# Editing a minibinder against a SpaS domain protein

The target was the surface presentation of antigens protein SpaS domain protein from Enterobacteriaceae.

Target sequence: MHIEILSEQTKSDIRNSKLVVMNPTHIAIGIYFNPEIAPAPFISLIETNQCALAVRKYANEVGIPTVRDVKLARKLYKTHTKYSFVDFEHLDEVLRLIVWLEQVENTH

Starting binder sequence: MSERERERERERARERLIAAAEFLILEAIKKGYKIDEEQEQKIVDLLQPMLKLFSGKKVEIPREEILEIVKEVHRRVREKQKQ

The two are predicted to dock like this:
């Protein structure tokens, strides 16, 4: 198990994330969203390669949803930095994922 | 749920839409976008899923009312920038 390569800050960022968007072996993008604190989602983490694999494993262990979306993961990686709000051009895609995720969780 | 409680939930949702609209308008201005009618419609399109996330499926706010919120918030932001 290689989650030991994740810093404690990254583990905390994962636990606070609404979901993690994955390009499975290359990119992990954490999305934070809490409308009680901020009006829009923002990037909670960006990790690549071995760290991205560790993010997926840790997220699964602590119950944070992971979503495979190679195209979105690549776009966010190229256009955002950690702890920045999701920009205008990508916000619709991110919000659709969050809405979809809530619908899935409510049907269980 | 009473009609008064339903109206209170609607007002809370409206307050959150106002806050979200202000955030989106300020972000667009920071990135150099001009807020014309087309941009206002895009902001309304973003606020609709945000409304669903703010209040679940219990609150309905018509698109025209959301657009009125966007226009009013845009006016307020421009007034603040003159100060």
């Amino acid at each position: 198990m290689h989650i030991e390569i994740l810093s404690e800050q990254t583990k905390s960022d994962i636990r606070n994330s609404k979901l993690v968007v994955m390009n499975p072996t290359h990119i992990a993008i954490g999305i934070y969203f809490n409308p009680e604190i901020a009006p829009a989602p923002f990037i909670s983490l960006i990790e690549t390669n071995q760290c991205a694999l560790a993010v997926r494993k840790y997220a699964n262990e602590v119950g944070i949803p992971t979503v495979r979306d190679v195209k979105l993961a690549r776009k966010l990686y190229k256009t955002h930095t950690k702890y920045s709000f999701v920009d205008f051009e990508h916000l619709d895609e991110v919000l659709r994922l969050i809405v979809w995720l809530e619908q899935v969780e409510n049907t269980h | 749920m009473s009609e008064r409680e339903r109206e209170r939930e609607r007002e809370r949702a409206r307050e959150r839409l106002i806050a979200a609209a202000e955030f989106l308008i300020l972000e667009a201005i920071k990135k150099g976008y001009k807020i014309d009618e087309e941009q206002e419609q895009k902001i309304v399109d973003l606020l609709q899923p945000m409304l669903k996330l703010f209040s679940g499926k219990k609150v309905e706010i018509p698109r025209e009312e959301i657009l009125e919120i966007v226009k009013e918030v845009h006016r307020r932001v421009r007034e603040k920038q003159k100060q």

Every structure and every effect on binding described here came from a computational model, not from measurement.

## Step 1: F23S

Computed binding went down with F23S, which traded an aromatic ring in the binder's first helix for a small polar group. Neither this variant nor the starting design could be placed reliably on the target, so no contact explained the loss. The start remained the best design so far.

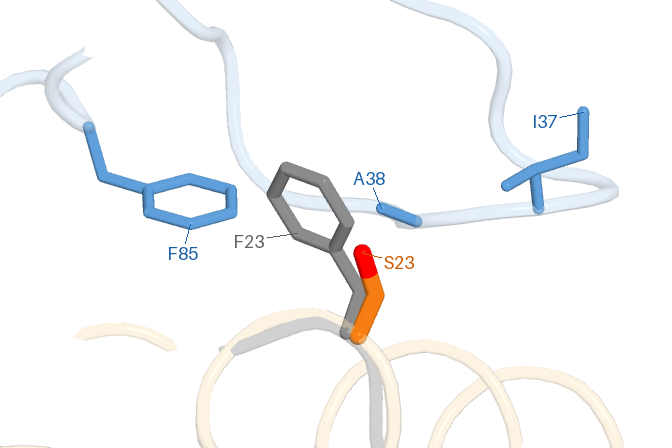
F23S near target Ile37, Ala38 and Phe85, with the old binder overlaid on the new pose; old side chains are gray, new ones orange and target residues blue. Throughout, dashed lines are the polar contacts of just the one model drawn; some don't hold up in repeat predictions, and the text doesn't count them.

## Step 2: L53F

L53F underperformed the starting design in silico and was dropped. It put a bulkier, flat side chain in the binder's second helix, but the binding mode stayed too uncertain to show why that mattered.

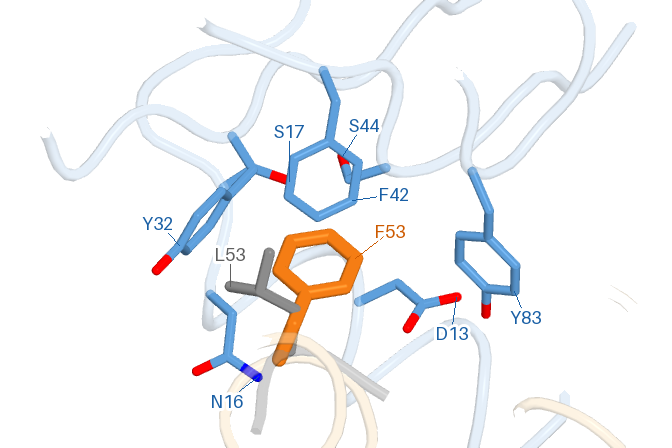
L53F with target residues including Tyr32, Phe42 and Tyr83, the old binder overlaid on the new pose.

## Step 3: Y33N/I43V

The pair Y33N/I43V left computed binding about level and was not kept. It shrank a binder loop residue and trimmed a carbon from a second-helix side chain, with no trustworthy contacts before or after.

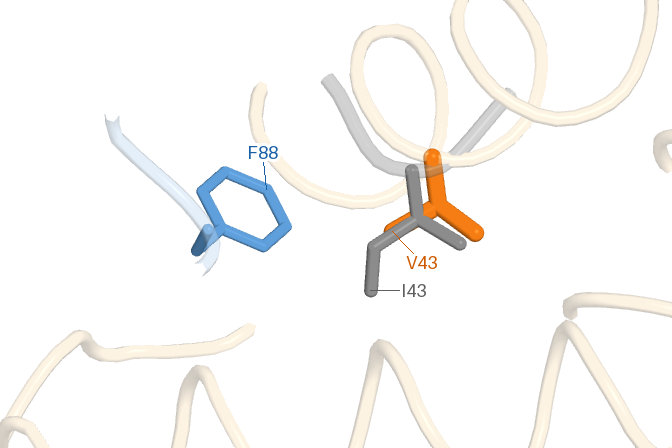
I43V beside target Phe88.

## Step 4: P49N

P49N was predicted to make little difference and was set aside. Removing a proline can make a helix more regular, but a polar asparagine in the second helix did not settle the binder on the target.

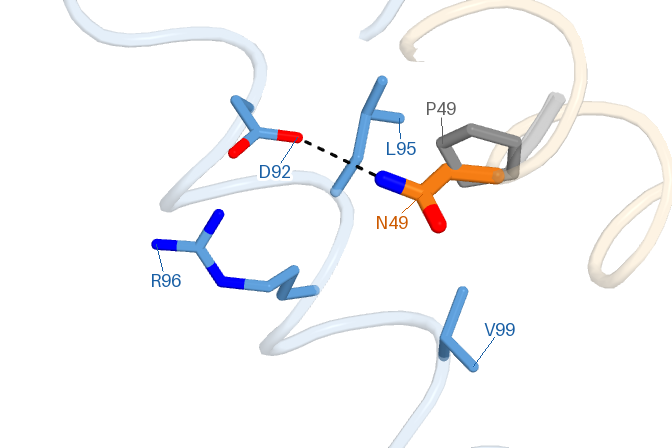
P49N with target Asp92, Leu95, Arg96 and Val99.

## Step 5: Y33L

Y33L performed much like the start in silico and was not adopted. Both polar and hydrophobic replacements for the binder's loop tyrosine had now been tolerated, though only in designs with no dependable placement.

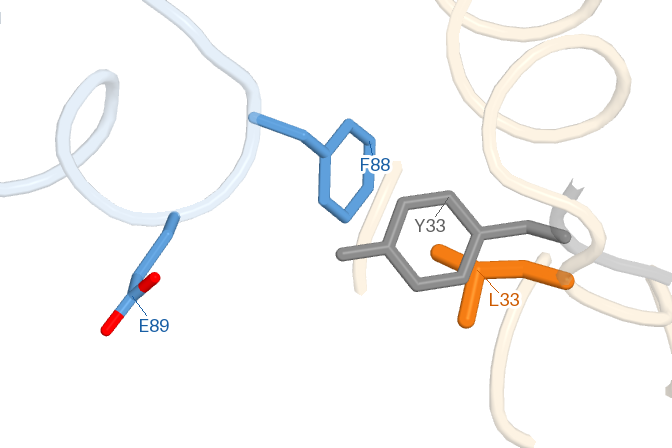
Y33L beside target Phe88 and Glu89.

## Step 6: L46F/P49V

Together, L46F/P49V were predicted to destabilize the complex and were discarded. They put an aromatic ring and a β-branched residue one turn apart in the second helix. The pose remained uncertain, and neither edit could be singled out.

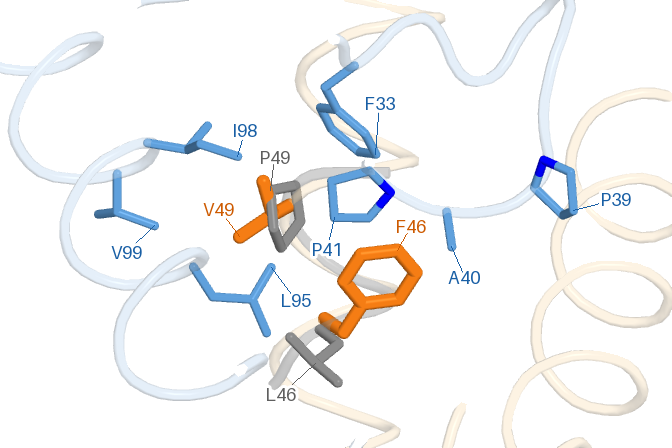
L46F/P49V with target residues including Phe33, Pro39 and Leu95, the old binder overlaid on the new pose.

## Step 7: A20L

Computed binding hardly moved with A20L, so the binder kept Ala20. The added hydrophobic bulk on the first helix produced no well-defined interface.

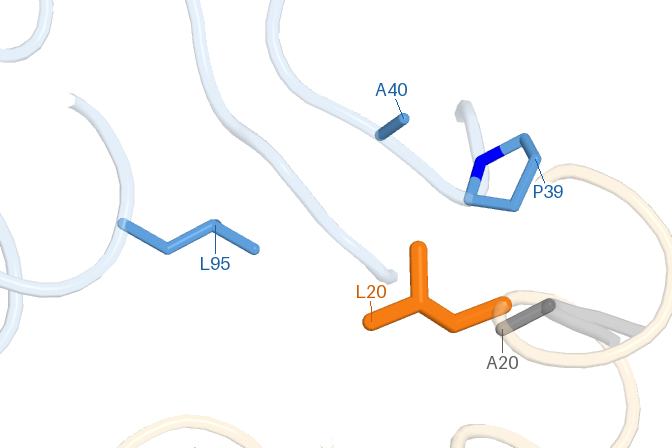
A20L with target Pro39, Ala40 and Leu95.

## Step 8: Q39N

Q39N was roughly neutral in silico and was left behind. It shortened an amide side chain early in the binder's second helix, and the docking geometry stayed unresolved.

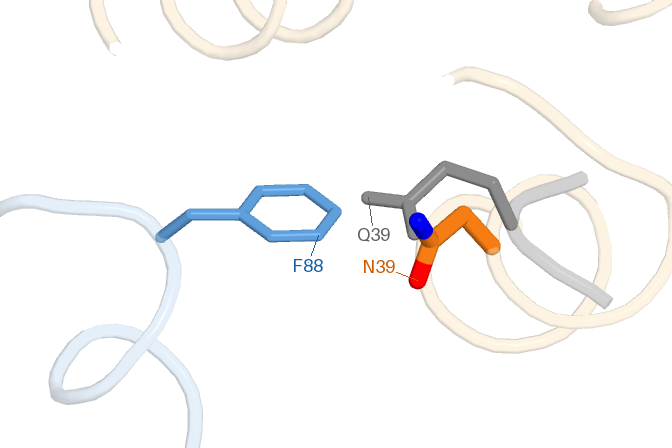
Q39N beside target Phe88.

## Step 9: K31Y/L46Y

With K31Y/L46Y, computed binding went down, and the pair was rejected. Tyrosines replaced a charged residue in the first helix and an aliphatic one in the second. No reliable contacts showed which was responsible.

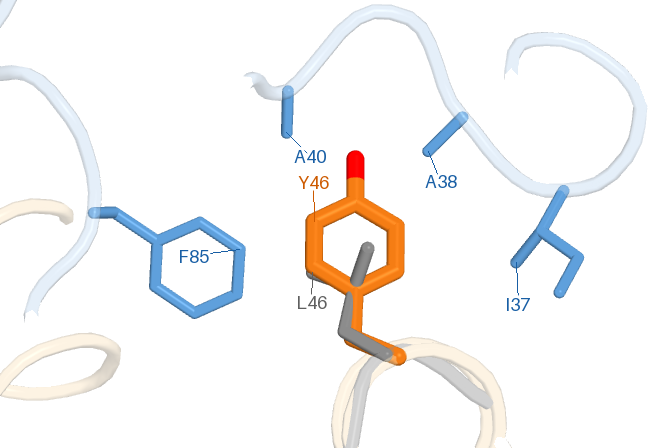
L46Y with target Ile37, Ala38, Ala40 and Phe85, the old binder overlaid on the new pose.

## Step 10: L46M

L46M underperformed in silico and was also dropped. The pose was again doubtful, but all three designs that replaced binder Leu46 had lost ground, hinting that leucine's shape suited the position. Only this step tested it alone.

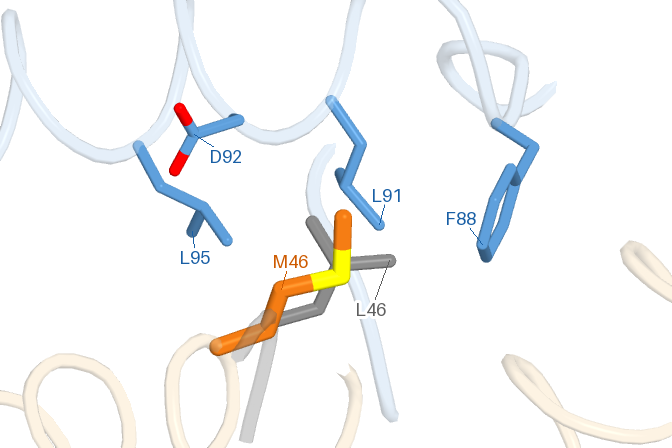
L46M with target Phe88, Leu91, Asp92 and Leu95.

## Step 11: K52I

K52I left the predicted stability of the complex essentially unchanged and was not retained. Binder Lys52, in the second helix, had no reliable placement, while isoleucine just grazed target Val99, apparently too lightly to matter.

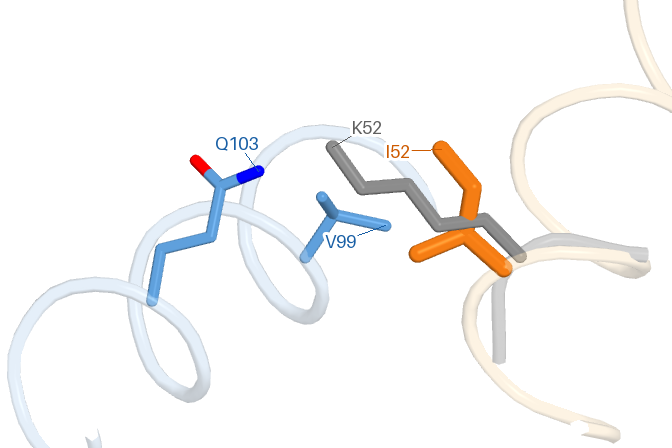
K52I beside target Val99 and Gln103.

## Step 12: A20I/M50V

A20I/M50V was predicted to destabilize the complex, leaving the start as the best design so far. Each helix received a β-branched residue, a type that helices accommodate less readily, but the uncertain pose offered no explanation.

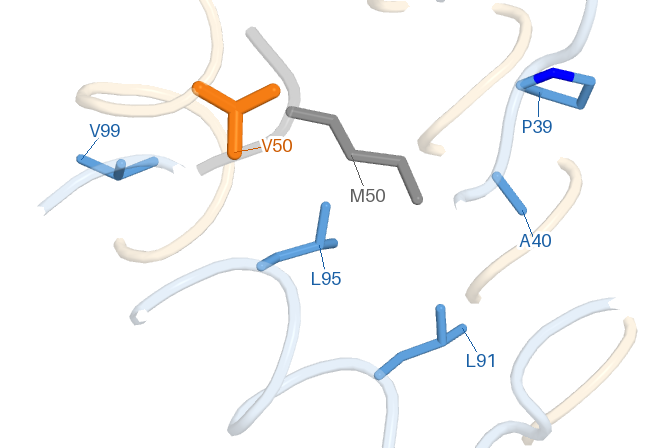
M50V with target Pro39, Ala40, Leu91, Leu95 and Val99.

## Step 13: A20S

Computed binding went up with A20S, which became the best design so far. The binder now had a credible pose, in which Ser20 hydrogen-bonded to the backbone of target Pro39. A small hydroxyl-bearing side chain probably helped anchor the first helix against this target loop, something alanine, leucine and isoleucine side chains could not do by hydrogen bonding.

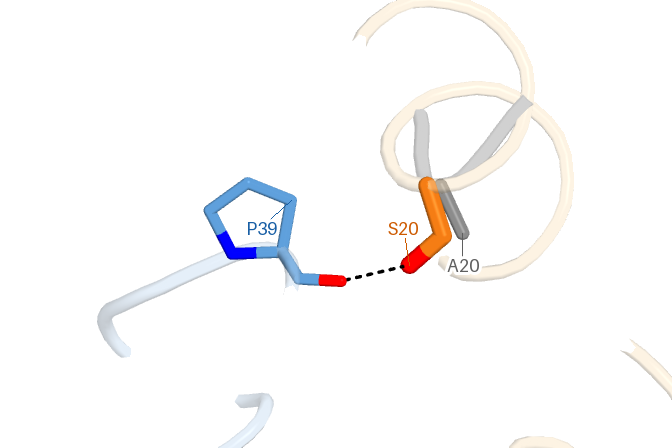
A20S beside target Pro39.

## Step 14: R16V

R16V underperformed the A20S design in silico and was not carried forward. Binder Arg16, in the first helix, had only brushed target Pro35 and Glu36, whereas valine packed against Pro35. Binder Met50 gained contact with target Phe33, and binder Phe54 with target Glu36, but binder Ile43 left target Phe88. That separation, or the loss of a positive charge near Glu36, may have outweighed the new packing.

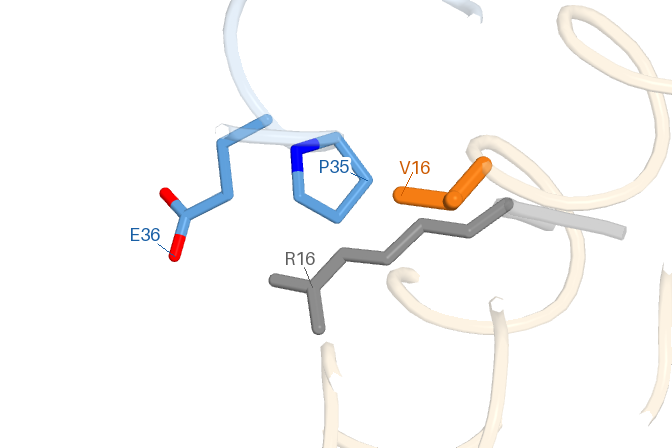
R16V beside target Pro35 and Glu36.

## Step 15: L53Y

L53Y was predicted to destabilize the complex severely and was discarded. Binder Leu53 had nestled against target Phe33, Ile98, Val99 and Glu102; with tyrosine, the binder could no longer be placed reliably. Since phenylalanine had also fared poorly, this largely hydrophobic site probably suited a compact aliphatic side chain better than a ring.

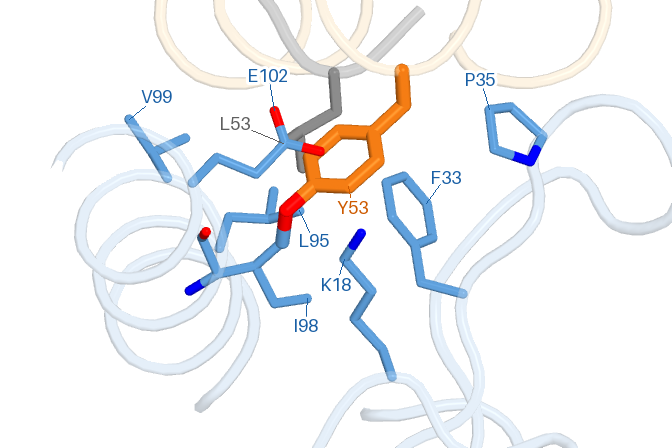
L53Y with target residues including Phe33, Ile98, Val99 and Glu102.

## Step 16: M50Q

Computed binding fell steeply with M50Q, so the A20S design stood. Binder Met50 had rested on target Ala40 and Leu95, and the glutamine variant lost the defined pose. The two side chains are similar in length, which suggested that the cost lay in bringing a polar amide onto a nonpolar surface.

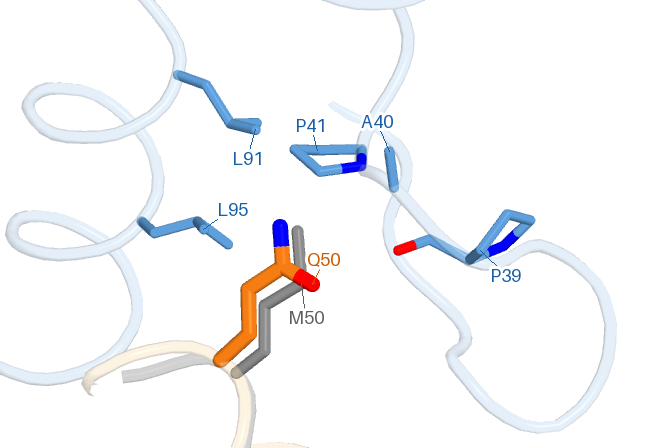
M50Q with target Pro39, Ala40, Pro41, Leu91 and Leu95.

## Step 17: P49L

P49L outperformed the A20S design by a wide margin in silico, making A20S/P49L the best design so far. Binder Pro49 had packed on target Leu95, and leucine reached both Leu95 and Arg96. Binder Arg16 also settled against target Pro35, and binder Lys52 against target Val99.

Leucine's hydrophobic reach and its preference for helices probably both helped. Removing proline had not sufficed with asparagine, or with valine alongside L46F, although those variants also lacked Ser20.

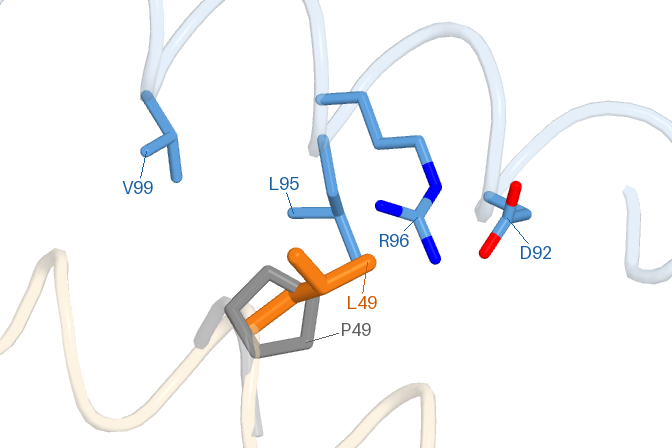
P49L with target Asp92, Leu95, Arg96 and Val99.

## Step 18: Q39I/M50I

The pair Q39I/M50I was predicted to stabilize the complex further and was added to the best design so far. Binder Gln39 had packed on target Phe88, which Ile39 only skimmed. At binder position 50, isoleucine kept methionine's contact with target Leu95 and exchanged target Ala40 for Phe33.

Binder Arg16 shifted too. It gave up its packing on target Pro35 and its salt bridge to Glu36, instead hydrogen-bonding to the Pro35 backbone and lying against Glu36 and Ile37. Better hydrophobic fit at position 50 was a plausible cause of the gain, but neither edit was tested alone.

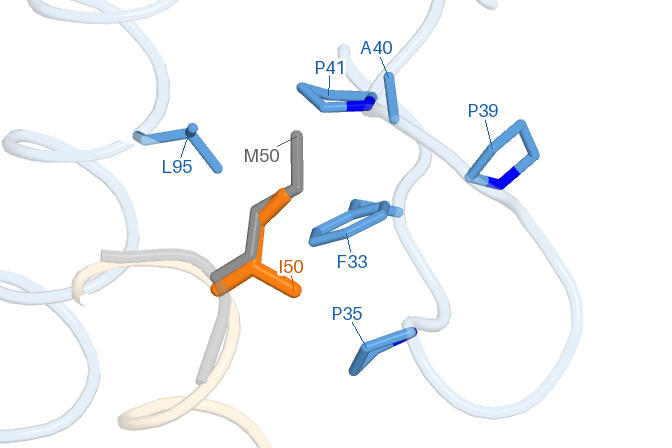
M50I with target residues including Phe33, Ala40 and Leu95.

## Step 19: E27F

Computed binding went down with E27F, and it was not kept. Binder Glu27, in the first helix, had scarcely reached target Phe88, while phenylalanine packed against target Phe85, Val86, Asp87, Phe88 and Leu91. Binder Leu49 gained target Val99, binder Ile50 gained target Pro39, and binder Arg16 regained its salt bridge to target Glu36.

However, Arg16 stopped packing on Glu36 and Ile37, and binder Ser20 lost its hydrogen bond to the target's Pro39 backbone. The ring may have nudged the first helix off this loop, at a cost the extra packing did not repay.

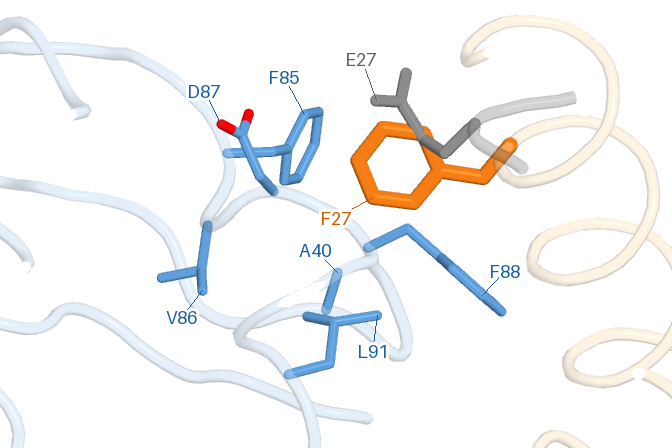
E27F with target Ala40, Phe85, Val86, Asp87, Phe88 and Leu91.

## The final design: A20S/Q39I/P49L/M50I

The best design overall carried A20S/Q39I/P49L/M50I. It far outperformed the start in silico and had a confidently predicted interface.

Final binder sequence: MSERERERERERARERLIASAEFLILEAIKKGYKIDEEIEQKIVDLLQLILKLFSGKKVEIPREEILEIVKEVHRRVREKQKQ

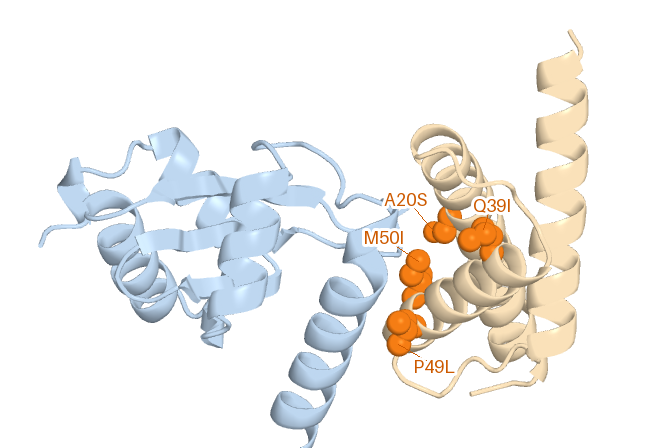
The final complex, with the target pale blue, the binder pale orange and the side chains that differ from the start as orange spheres.

## What the predictions favor

The predictions favored aliphatic side chains on the binder's second helix, facing the target's helical surface and nearby Phe33. Binder Leu46 covered target Phe88, Leu91, Asp92 and Leu95. Binder Leu49 and Ile50 shared target Leu95, and binder Leu53 met target Phe33, Ile98, Val99 and Glu102.

Along the target loop from Pro35 to Ala40, the models favored hydrogen bonds to the backbone: a small serine at binder position 20 for target Pro39, and a long arginine at 16 for target Pro35 and Glu36. Binder Phe23 and Phe54 added aromatic packing on this loop.

Target Phe88 was surrounded by binder Ala28, Tyr33, Lys42 and Ile43. Beside it, binder Lys31 formed a salt bridge with target Asp87, and binder Tyr33 hydrogen-bonded to target Glu89. These positions were not varied once the pose was defined, so their requirements remained less certain.

The predictions argued most strongly against tyrosine at binder position 53, a polar amide at 50, and keeping proline at 49. They also disfavored serine at 23, valine at 16, phenylalanine at 53 and replacing Leu46. Added bulk, such as phenylalanine at 27, was not favored when it came with the loss of the Ser20 hydrogen bond.